Redesigning a minibinder for a PilZ domain-containing protein

The target is a PilZ domain-containing protein from Rhodanobacteraceae: MIRDAEQRRAPRKRATAPIAVKNWFTEQEIGQLGNLSATGVMLLLKSQPRDGAVYQVVFTLHDAHHRQHRVEIGIQEQWHEPAASNGQFWAGYRIVAASEDDVRAIDEWIGPPAD

The starting design is a minibinder of 78 residues: MRVFRFDGTEVRVIRDPDLPPNQVRVIVEKDFGDRIARLVLVVKASRADKVVERIRAKLGRILRLLAVLGEVRQDDAQ

Predicted complex (target, then binder):
Amino acid sequence: MIRDAEQRRAPRKRATAPIAVKNWFTEQEIGQLGNLSATGVMLLLKSQPRDGAVYQVVFTLHDAHHRQHRVEIGIQEQWHEPAASNGQFWAGYRIVAASEDDVRAIDEWIGPPAD
Amino acid sequence: MRVFRFDGTEVRVIRDPDLPPNQVRVIVEKDFGDRIARLVLVVKASRADKVVERIRAKLGRILRLLAVLGEVRQDDAQ
Repeated sequence: MIRDAEQRRAPRKRATAPIAVKNWFTEQEIGQLGNLSATGVMLLLKSQPRDGAVYQVVFTLHDAHHRQHRVEIGIQEQWHEPAASNGQFWAGYRIVAASEDDVRAIDEWIGPPAD
Repeated sequence: MRVFRFDGTEVRVIRDPDLPPNQVRVIVEKDFGDRIARLVLVVKASRADKVVERIRAKLGRILRLLAVLGEVRQDDAQ
């Protein structure tokens, strides 16, 4: 009776080309986008993340029509773990601040569900 | 130390001897009455004026984030 968890979750799309994610205030790169959904972001970081770190970040998405969408969102770290490469970490973040335009850009980049 | 004030929000740019000499702290504080919300950044000194201007230009977005979270620290983003 309980619905499939996949039907309850926002779809996630994995980045297949490099997308730099930058600190919005400094424009310095925090890491690379691993995947993205309407509610969450996974990043590949080059240094140890802080537990619960909050960032305002910016990155540019290219949709299937080759349009660029600048996304500026606030994110808060939920978990991290060492990546396979020494000194790198995977970190999962929830999106805690996003404008309607940011949400739309993310949804357009993700596109309709596969199938 | 330099201090800027924008609509009740204070932004300080501080040299810190514990940081490399080309870096400074930028500290944003807002008193919401029941607490003081704070954003702490470490930035290159050469970019500090640009960072302060971006804070001023987008202050409403920053204050909404701080109102939810209370304190945001990004001094590990270089």

The site on the target combines strands and loops. The strands supply nonpolar V54, V96 and A97, along with Y55, Q56, E72, G74 and Q76. One loop carries aromatic W24 and F25, followed by T26 and acidic E27, while another carries A98 and S99. All structures and effects on binding described here are computed by a predictive model, not measured in a laboratory.

Each design is made from, and compared with, the current lead, initially the starting sequence. Design 1 is V43->G + I55->V, which shortens side chains in the binder's fourth strand and its helix. Their original contacts are unknown, because the starting binder cannot be placed reliably on the target. Predicted binding is essentially unchanged. The placement stays uncertain, and neither replacement is kept.

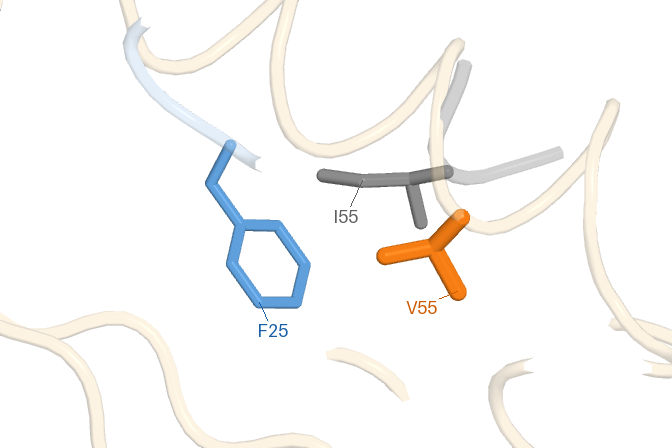
Binder I55->V is shown with target F25, with the old side chain in gray, the new in orange and the target in blue. Each close-up shows one of several predicted models, with close polar atoms joined by dashes; the text goes by what most predictions agree on, which may be fewer bonds.

Design 2, L41->M + R47->H, puts a flexible methionine in the fourth strand and a histidine in the helix, again with no original contacts to go by. The pair is predicted to be tolerated, without gain, and is set aside. Binder M41 rests against target F25, while H47 finds no consistent partner.

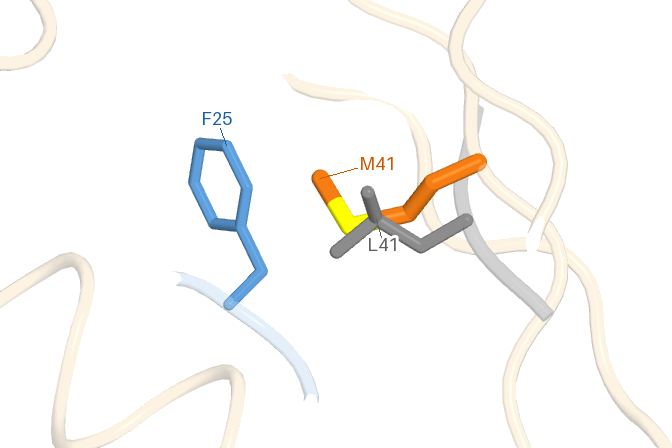
Binder L41->M is shown with target F25.

Design 3 changes three helix residues of unknown contacts, I55->Y + K58->L + I62->M, adding a ring and removing a positive charge. It is a poorer predicted binder. With no dependable model of the complex, the cause remains open.

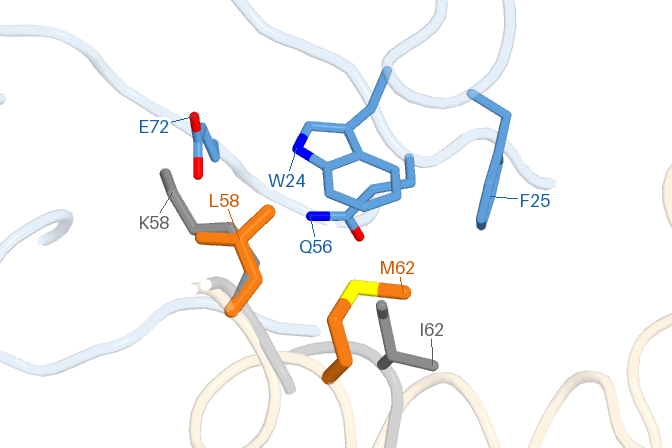
Binder K58->L + I62->M is shown with target W24, F25, Q56 and E72, the old binder overlaid on the new pose.

Design 4, L69->P + Q74->N, alters loop residues beyond the helix, whose partners are likewise undefined. It is expected neither to help nor to hurt, and the current lead stays. Binder P69 grazes target Q76 and binder N74 lies against target F25 and Y55, so contacts can appear without any predicted benefit.

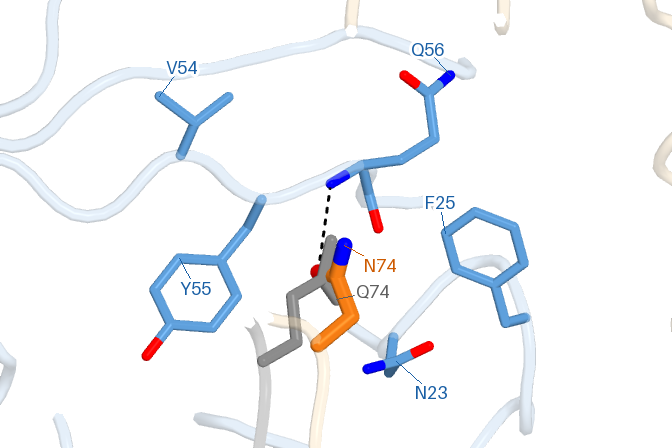
Binder Q74->N is shown with target N23, F25, V54, Y55 and Q56.

Design 5, L39->V + R61->F + Q74->F, trims a fourth-strand residue and puts rings in place of polar helix and loop residues, none with known contacts. The combination is predicted to be damaging. Its position on the target is unresolved and offers no explanation.

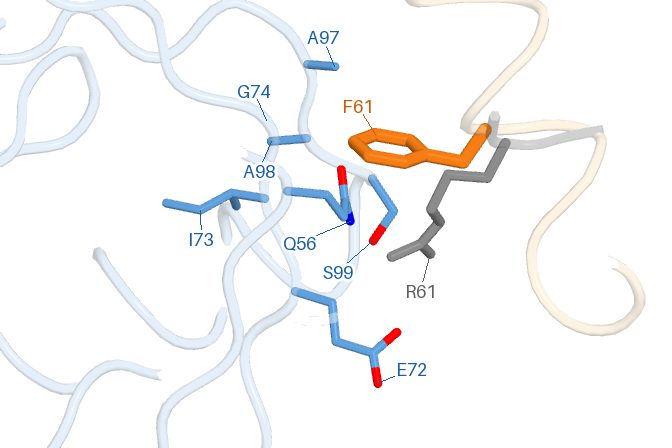
Binder R61->F is shown with target residues including Q56, E72 and A97 to S99.

Design 6 makes the single replacement L39->I, at a fourth-strand leucine with no assigned partner. This is a better predicted binder and becomes the current lead. Binder I39 sits against target F25. Isoleucine branches close to the backbone and suits strands, so it may present a better-shaped surface to that ring. Valine shares the branching, but it is smaller and appears only alongside other replacements.

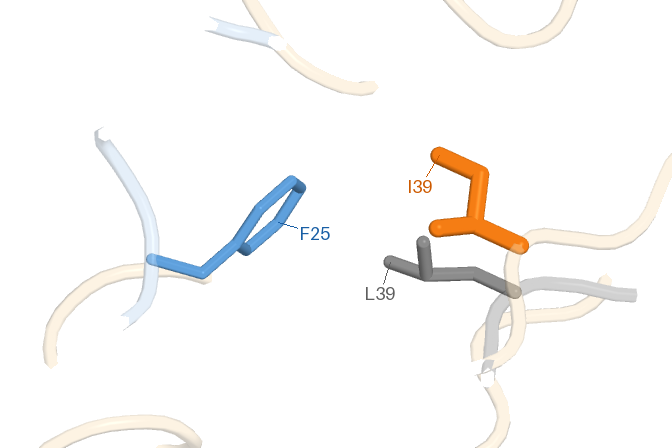
Binder L39->I is shown with target F25.

Design 7, L69->Y, replaces a loop leucine that now touches target V54. The change is expected to hurt. The binder no longer has a reliable placement, perhaps because the large, polar-tipped ring fits poorly beside the valine.

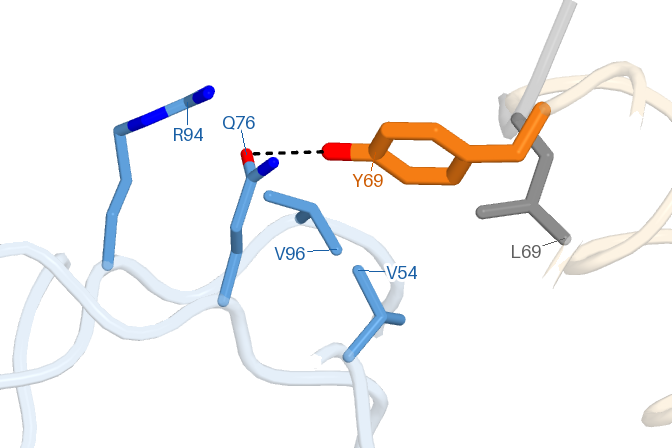
Binder L69->Y is shown with target V54, Q76, R94 and V96.

Design 8 is I27->Q + L41->F. Binder I27, in the third strand, has no regular contact with the target, whereas L41 touches target F25. The result is a much better predicted binder, and both replacements are carried forward. Binder Q27 still has no steady partner, but F41 spans target F25 and T26. Binder V43 also gains target T26 and binder L65 gains target F25 and Q56, although binder V51 loses F25. Packing between aromatic rings is a plausible cause, but the two replacements are not separated here.

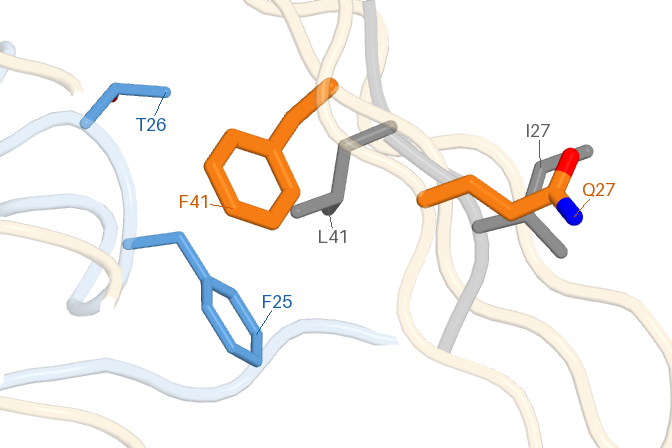
Binder I27->Q + L41->F is shown with target F25 and T26.

Design 9, L63->P, changes a helix residue that makes no lasting contact with the target. It is predicted to be severely damaging. The proline has no steady partner either, and the only new contact joins binder Q74 to target V54. Proline lacks the backbone hydrogen that a helix uses for bonding, so it probably disturbs the support for neighboring interface residues.

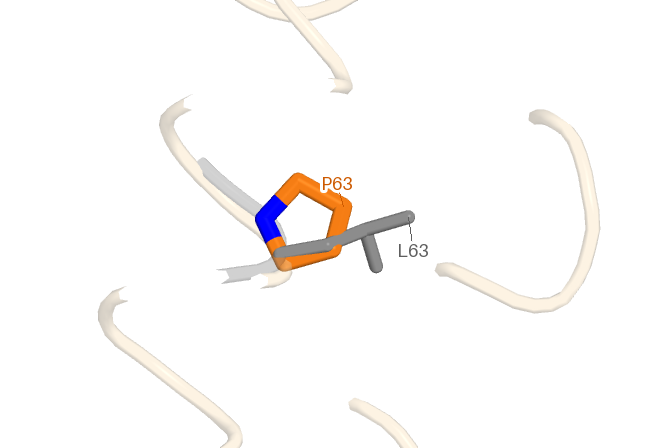
Binder L63->P is shown with no target residue near enough to draw.

Design 10 is R61->H. This helix arginine lies against target E72, hydrogen bonds to its backbone, and forms salt bridges with target E72 and D102. The replacement is expected to hurt greatly. Histidine instead meets target A97, A98 and S99, bonding to the S99 backbone. Binder L65 gains target V54, but binder V43 and R54 lose their packing against target T26 and E27, respectively. The short, mostly neutral ring apparently cannot make up for the lost charge pairs in this arrangement.

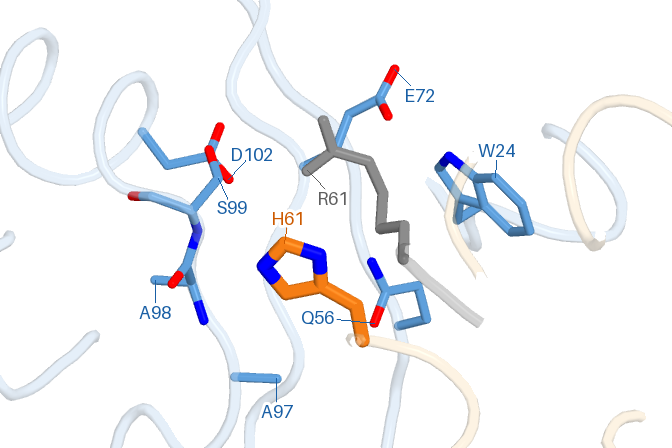
Binder R61->H is shown with target residues including E72, A97 to S99 and D102.

Design 11 is V40->T + L63->P + L65->W. Strand residue V40 and helix residue L63 lack steady partners, while L65, also helical, touches target F25 and Q56. This is a poorer predicted binder. The pose shifts, with W65 covering target V54, Y55, G74, V96 and A97 and hydrogen bonding to Q56, and P63 meeting target W24 and Q56. Binder K58 takes up bonds to target W24 and E27 as binder R54 and R47 lose theirs. The broad tryptophan contact may offset part of the proline's cost, though its role is not isolated.

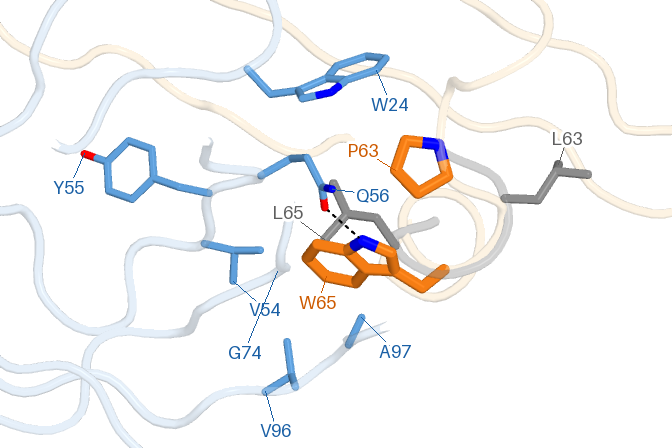
Binder L63->P + L65->W is shown with target residues including W24, V54, Q56 and V96.

Design 12, L69->Y + Q74->A, returns to the binder loop, where L69 touches target V54 and Q74 has no consistent partner. It is a much poorer predicted binder. Tyrosine keeps the valine contact and alanine adds none, while binder F41 loses target T26. Together with design 7, this suggests that tyrosine here unsettles the wider interface.

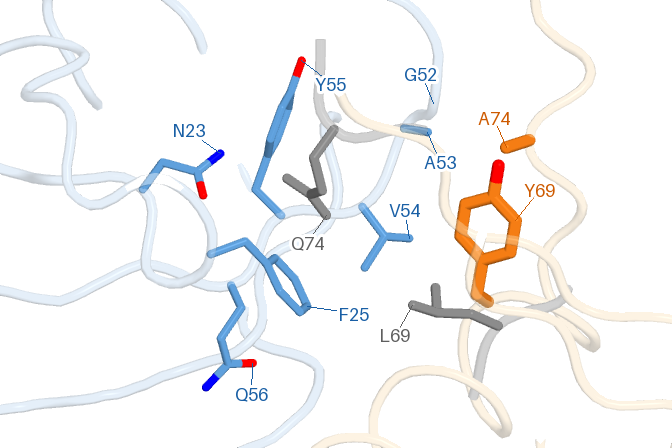
Binder L69->Y + Q74->A is shown with target residues including F25, V54, Y55 and Q56.

Design 13, F41->M, removes the strand's ring that lies across target F25 and T26. The predicted damage is large. Methionine reaches only F25, and binder L65 loses its own contact with that residue. In this pose a flexible chain seems a poor substitute for a flat ring, which supports a role for phenylalanine in design 8.

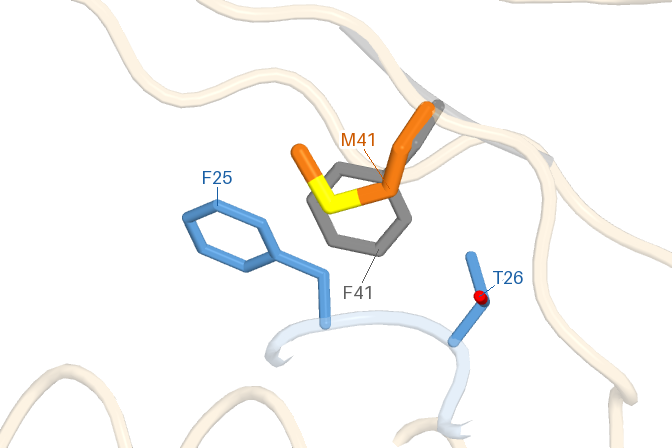
Binder F41->M is shown with target F25 and T26.

Design 14 is F41->T + R54->Y + R61->L. Binder F41 covers target F25 and T26, and binder R61 pairs with target E72 and D102. Binder R54, in the helix, lies against target W24 and E27, bonding to the backbone of the first and forming a salt bridge with the second. The combination is predicted to be highly advantageous and becomes the current lead.

The binder settles into a shifted pose. Its Y54 lies against target W24 and E72 and hydrogen bonds to Q56 and E72, its L61 meets target A97, A98 and S99, and its T41 touches target F25. Binder K44 gains a salt bridge to target E27, and binder R47 now bonds to the target W24 backbone. Binder V43 moves from target T26 to F25, while binder I39 and K58 lose target F25 and W24, respectively. Tyrosine plausibly suits this mixed aromatic and polar patch, and leucine the small residues nearby, but no single replacement can be credited. The new pose may explain why two previously valuable side chains can be given up.

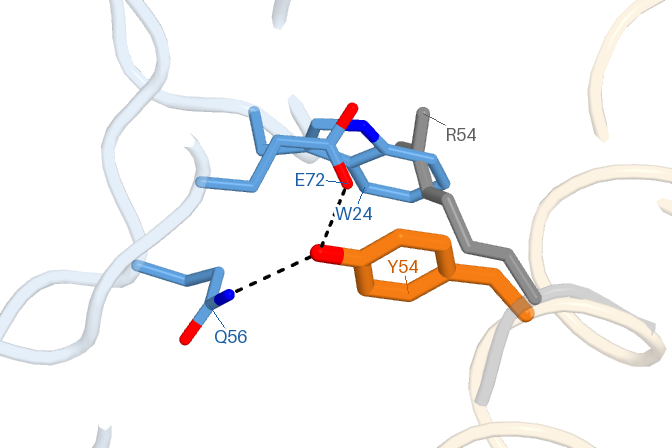
Binder R54->Y is shown with target W24, Q56 and E72, the old binder overlaid on the new pose.

Design 15, R47->L, replaces the helix arginine that bonds to the target W24 backbone and lies against target E27 in a salt bridge. It is expected to hurt badly. No reliable placement remains, probably because leucine supplies neither the charge nor the side-chain hydrogen bond. Histidine is tolerated here in design 2, but that design's parent has no settled pose to lose.

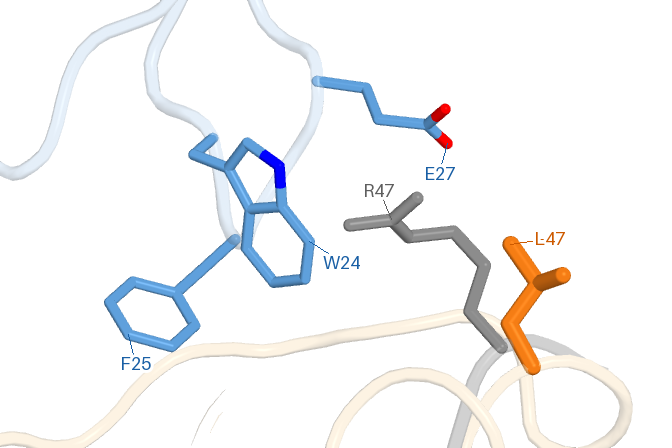
Binder R47->L is overlaid on the earlier pose, with target W24, F25 and E27.

Design 16, R47->A + L61->E, shortens the same arginine and puts an acid in place of the leucine beside target A97, A98 and S99. The outcome is a far poorer predicted binder, with no clear position on the target. Losing the arginine could be enough, although glutamate may also be unwelcome near target E72 and D102.

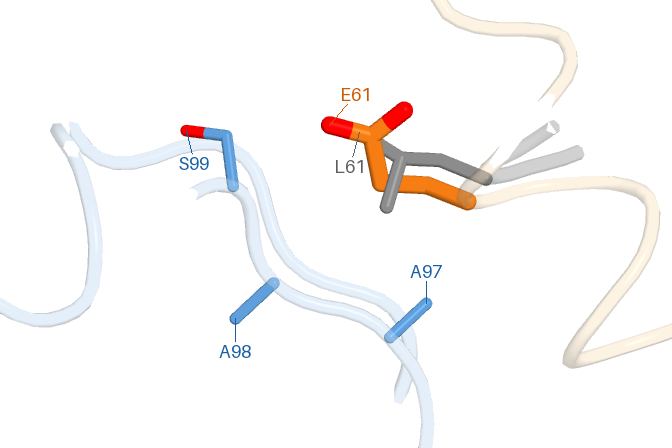
Binder L61->E is shown with target A97, A98 and S99.

Design 17 is T41->Y + R64->Q + V68->F. Binder T41 touches target F25, while in the helix R64 touches target A97 and V68 sits among target V54, Q76 and V96. Together the replacements are predicted to be very damaging. Tyrosine and glutamine retain the old contacts, and glutamine adds a hydrogen bond to the target A98 backbone, but F68 keeps only target V96. Binder L61 and L65 lose target S99 and Y55, respectively. The larger rings may hold the surfaces apart, though the blame cannot be divided.

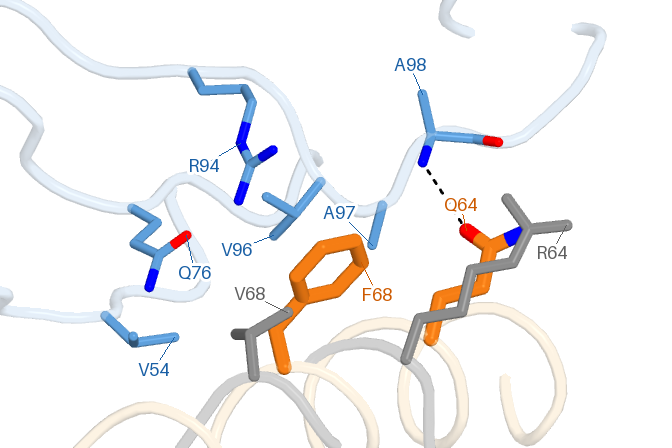
Binder R64->Q + V68->F is shown with target V54, Q76, R94 and V96 to A98.

Design 18 is V43->M + R47->N + I62->L. Strand residue V43 rests on target F25, helix residue I62 only brushes it, and R47 engages target W24 and E27. This set is expected to hurt considerably. The placement becomes uncertain, consistent with neutral, shorter asparagine failing to stand in for arginine, although the other replacements may contribute.

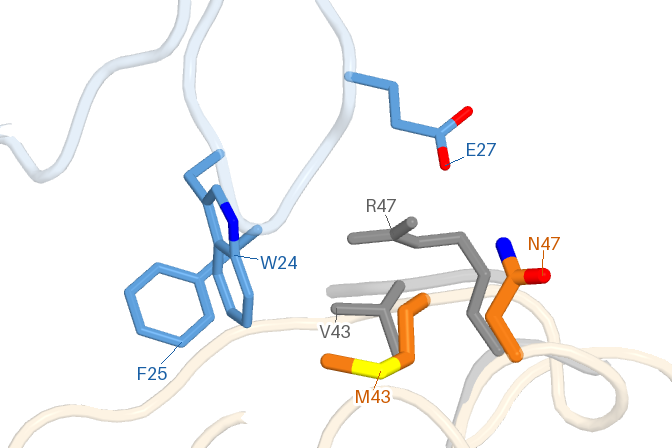
Binder V43->M + R47->N is shown with target W24, F25 and E27.

Design 19, R47->P, changes only that partner of target W24 and E27. It is a far poorer predicted binder and cannot be positioned reliably. Proline may strain the helix, but the leucine result suggests that losing the arginine's interactions is reason enough.

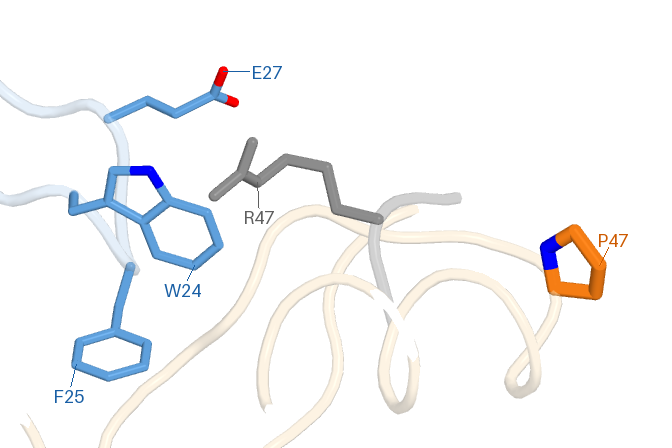
Binder R47->P is overlaid on the earlier pose, with target W24, F25 and E27.

The best design overall is design 14, a far better predicted binder than the start, with a confidently modelled interface. It carries I27->Q + L39->I + L41->T + R54->Y + R61->L, giving the sequence: MRVFRFDGTEVRVIRDPDLPPNQVRVQVEKDFGDRIARIVTVVKASRADKVVEYIRAKLGLILRLLAVLGEVRQDDAQ

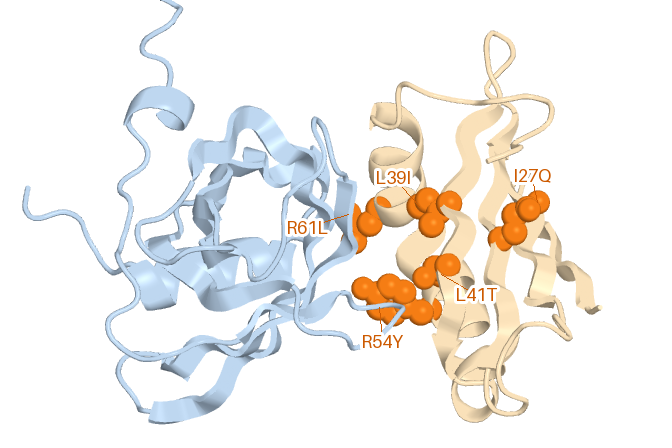
The final complex shows the target in pale blue, the binder in pale orange and side chains that differ from the start as orange spheres.

The predictions favor a binder that meets the target's W24 to E27 loop with both nonpolar surface and positive charge. Binder T41, V43, V51 and I55 surround target F25, while binder K50 and V51 lie against target W24. Binder K44 and R47 pair with target E27, and the arginine, which also bonds to the loop's backbone, is the best-supported requirement. The preference at binder position 41 appears to depend on the pose, with phenylalanine favored before the shift and threonine accommodated after it.

Farther along the binder helix, the favored combination has tyrosine at 54 to link target W24, Q56 and E72, and leucine at 61 against target A97 to S99, with binder R64 also on A97. Aliphatic binder residues L65, V68 and L69 cover the strands around target V54. The predictions argue against removing binder R47, putting proline in the helix or placing tyrosine at 69, and, less certainly, against adding bulky rings at 41 and 68 in the final pose.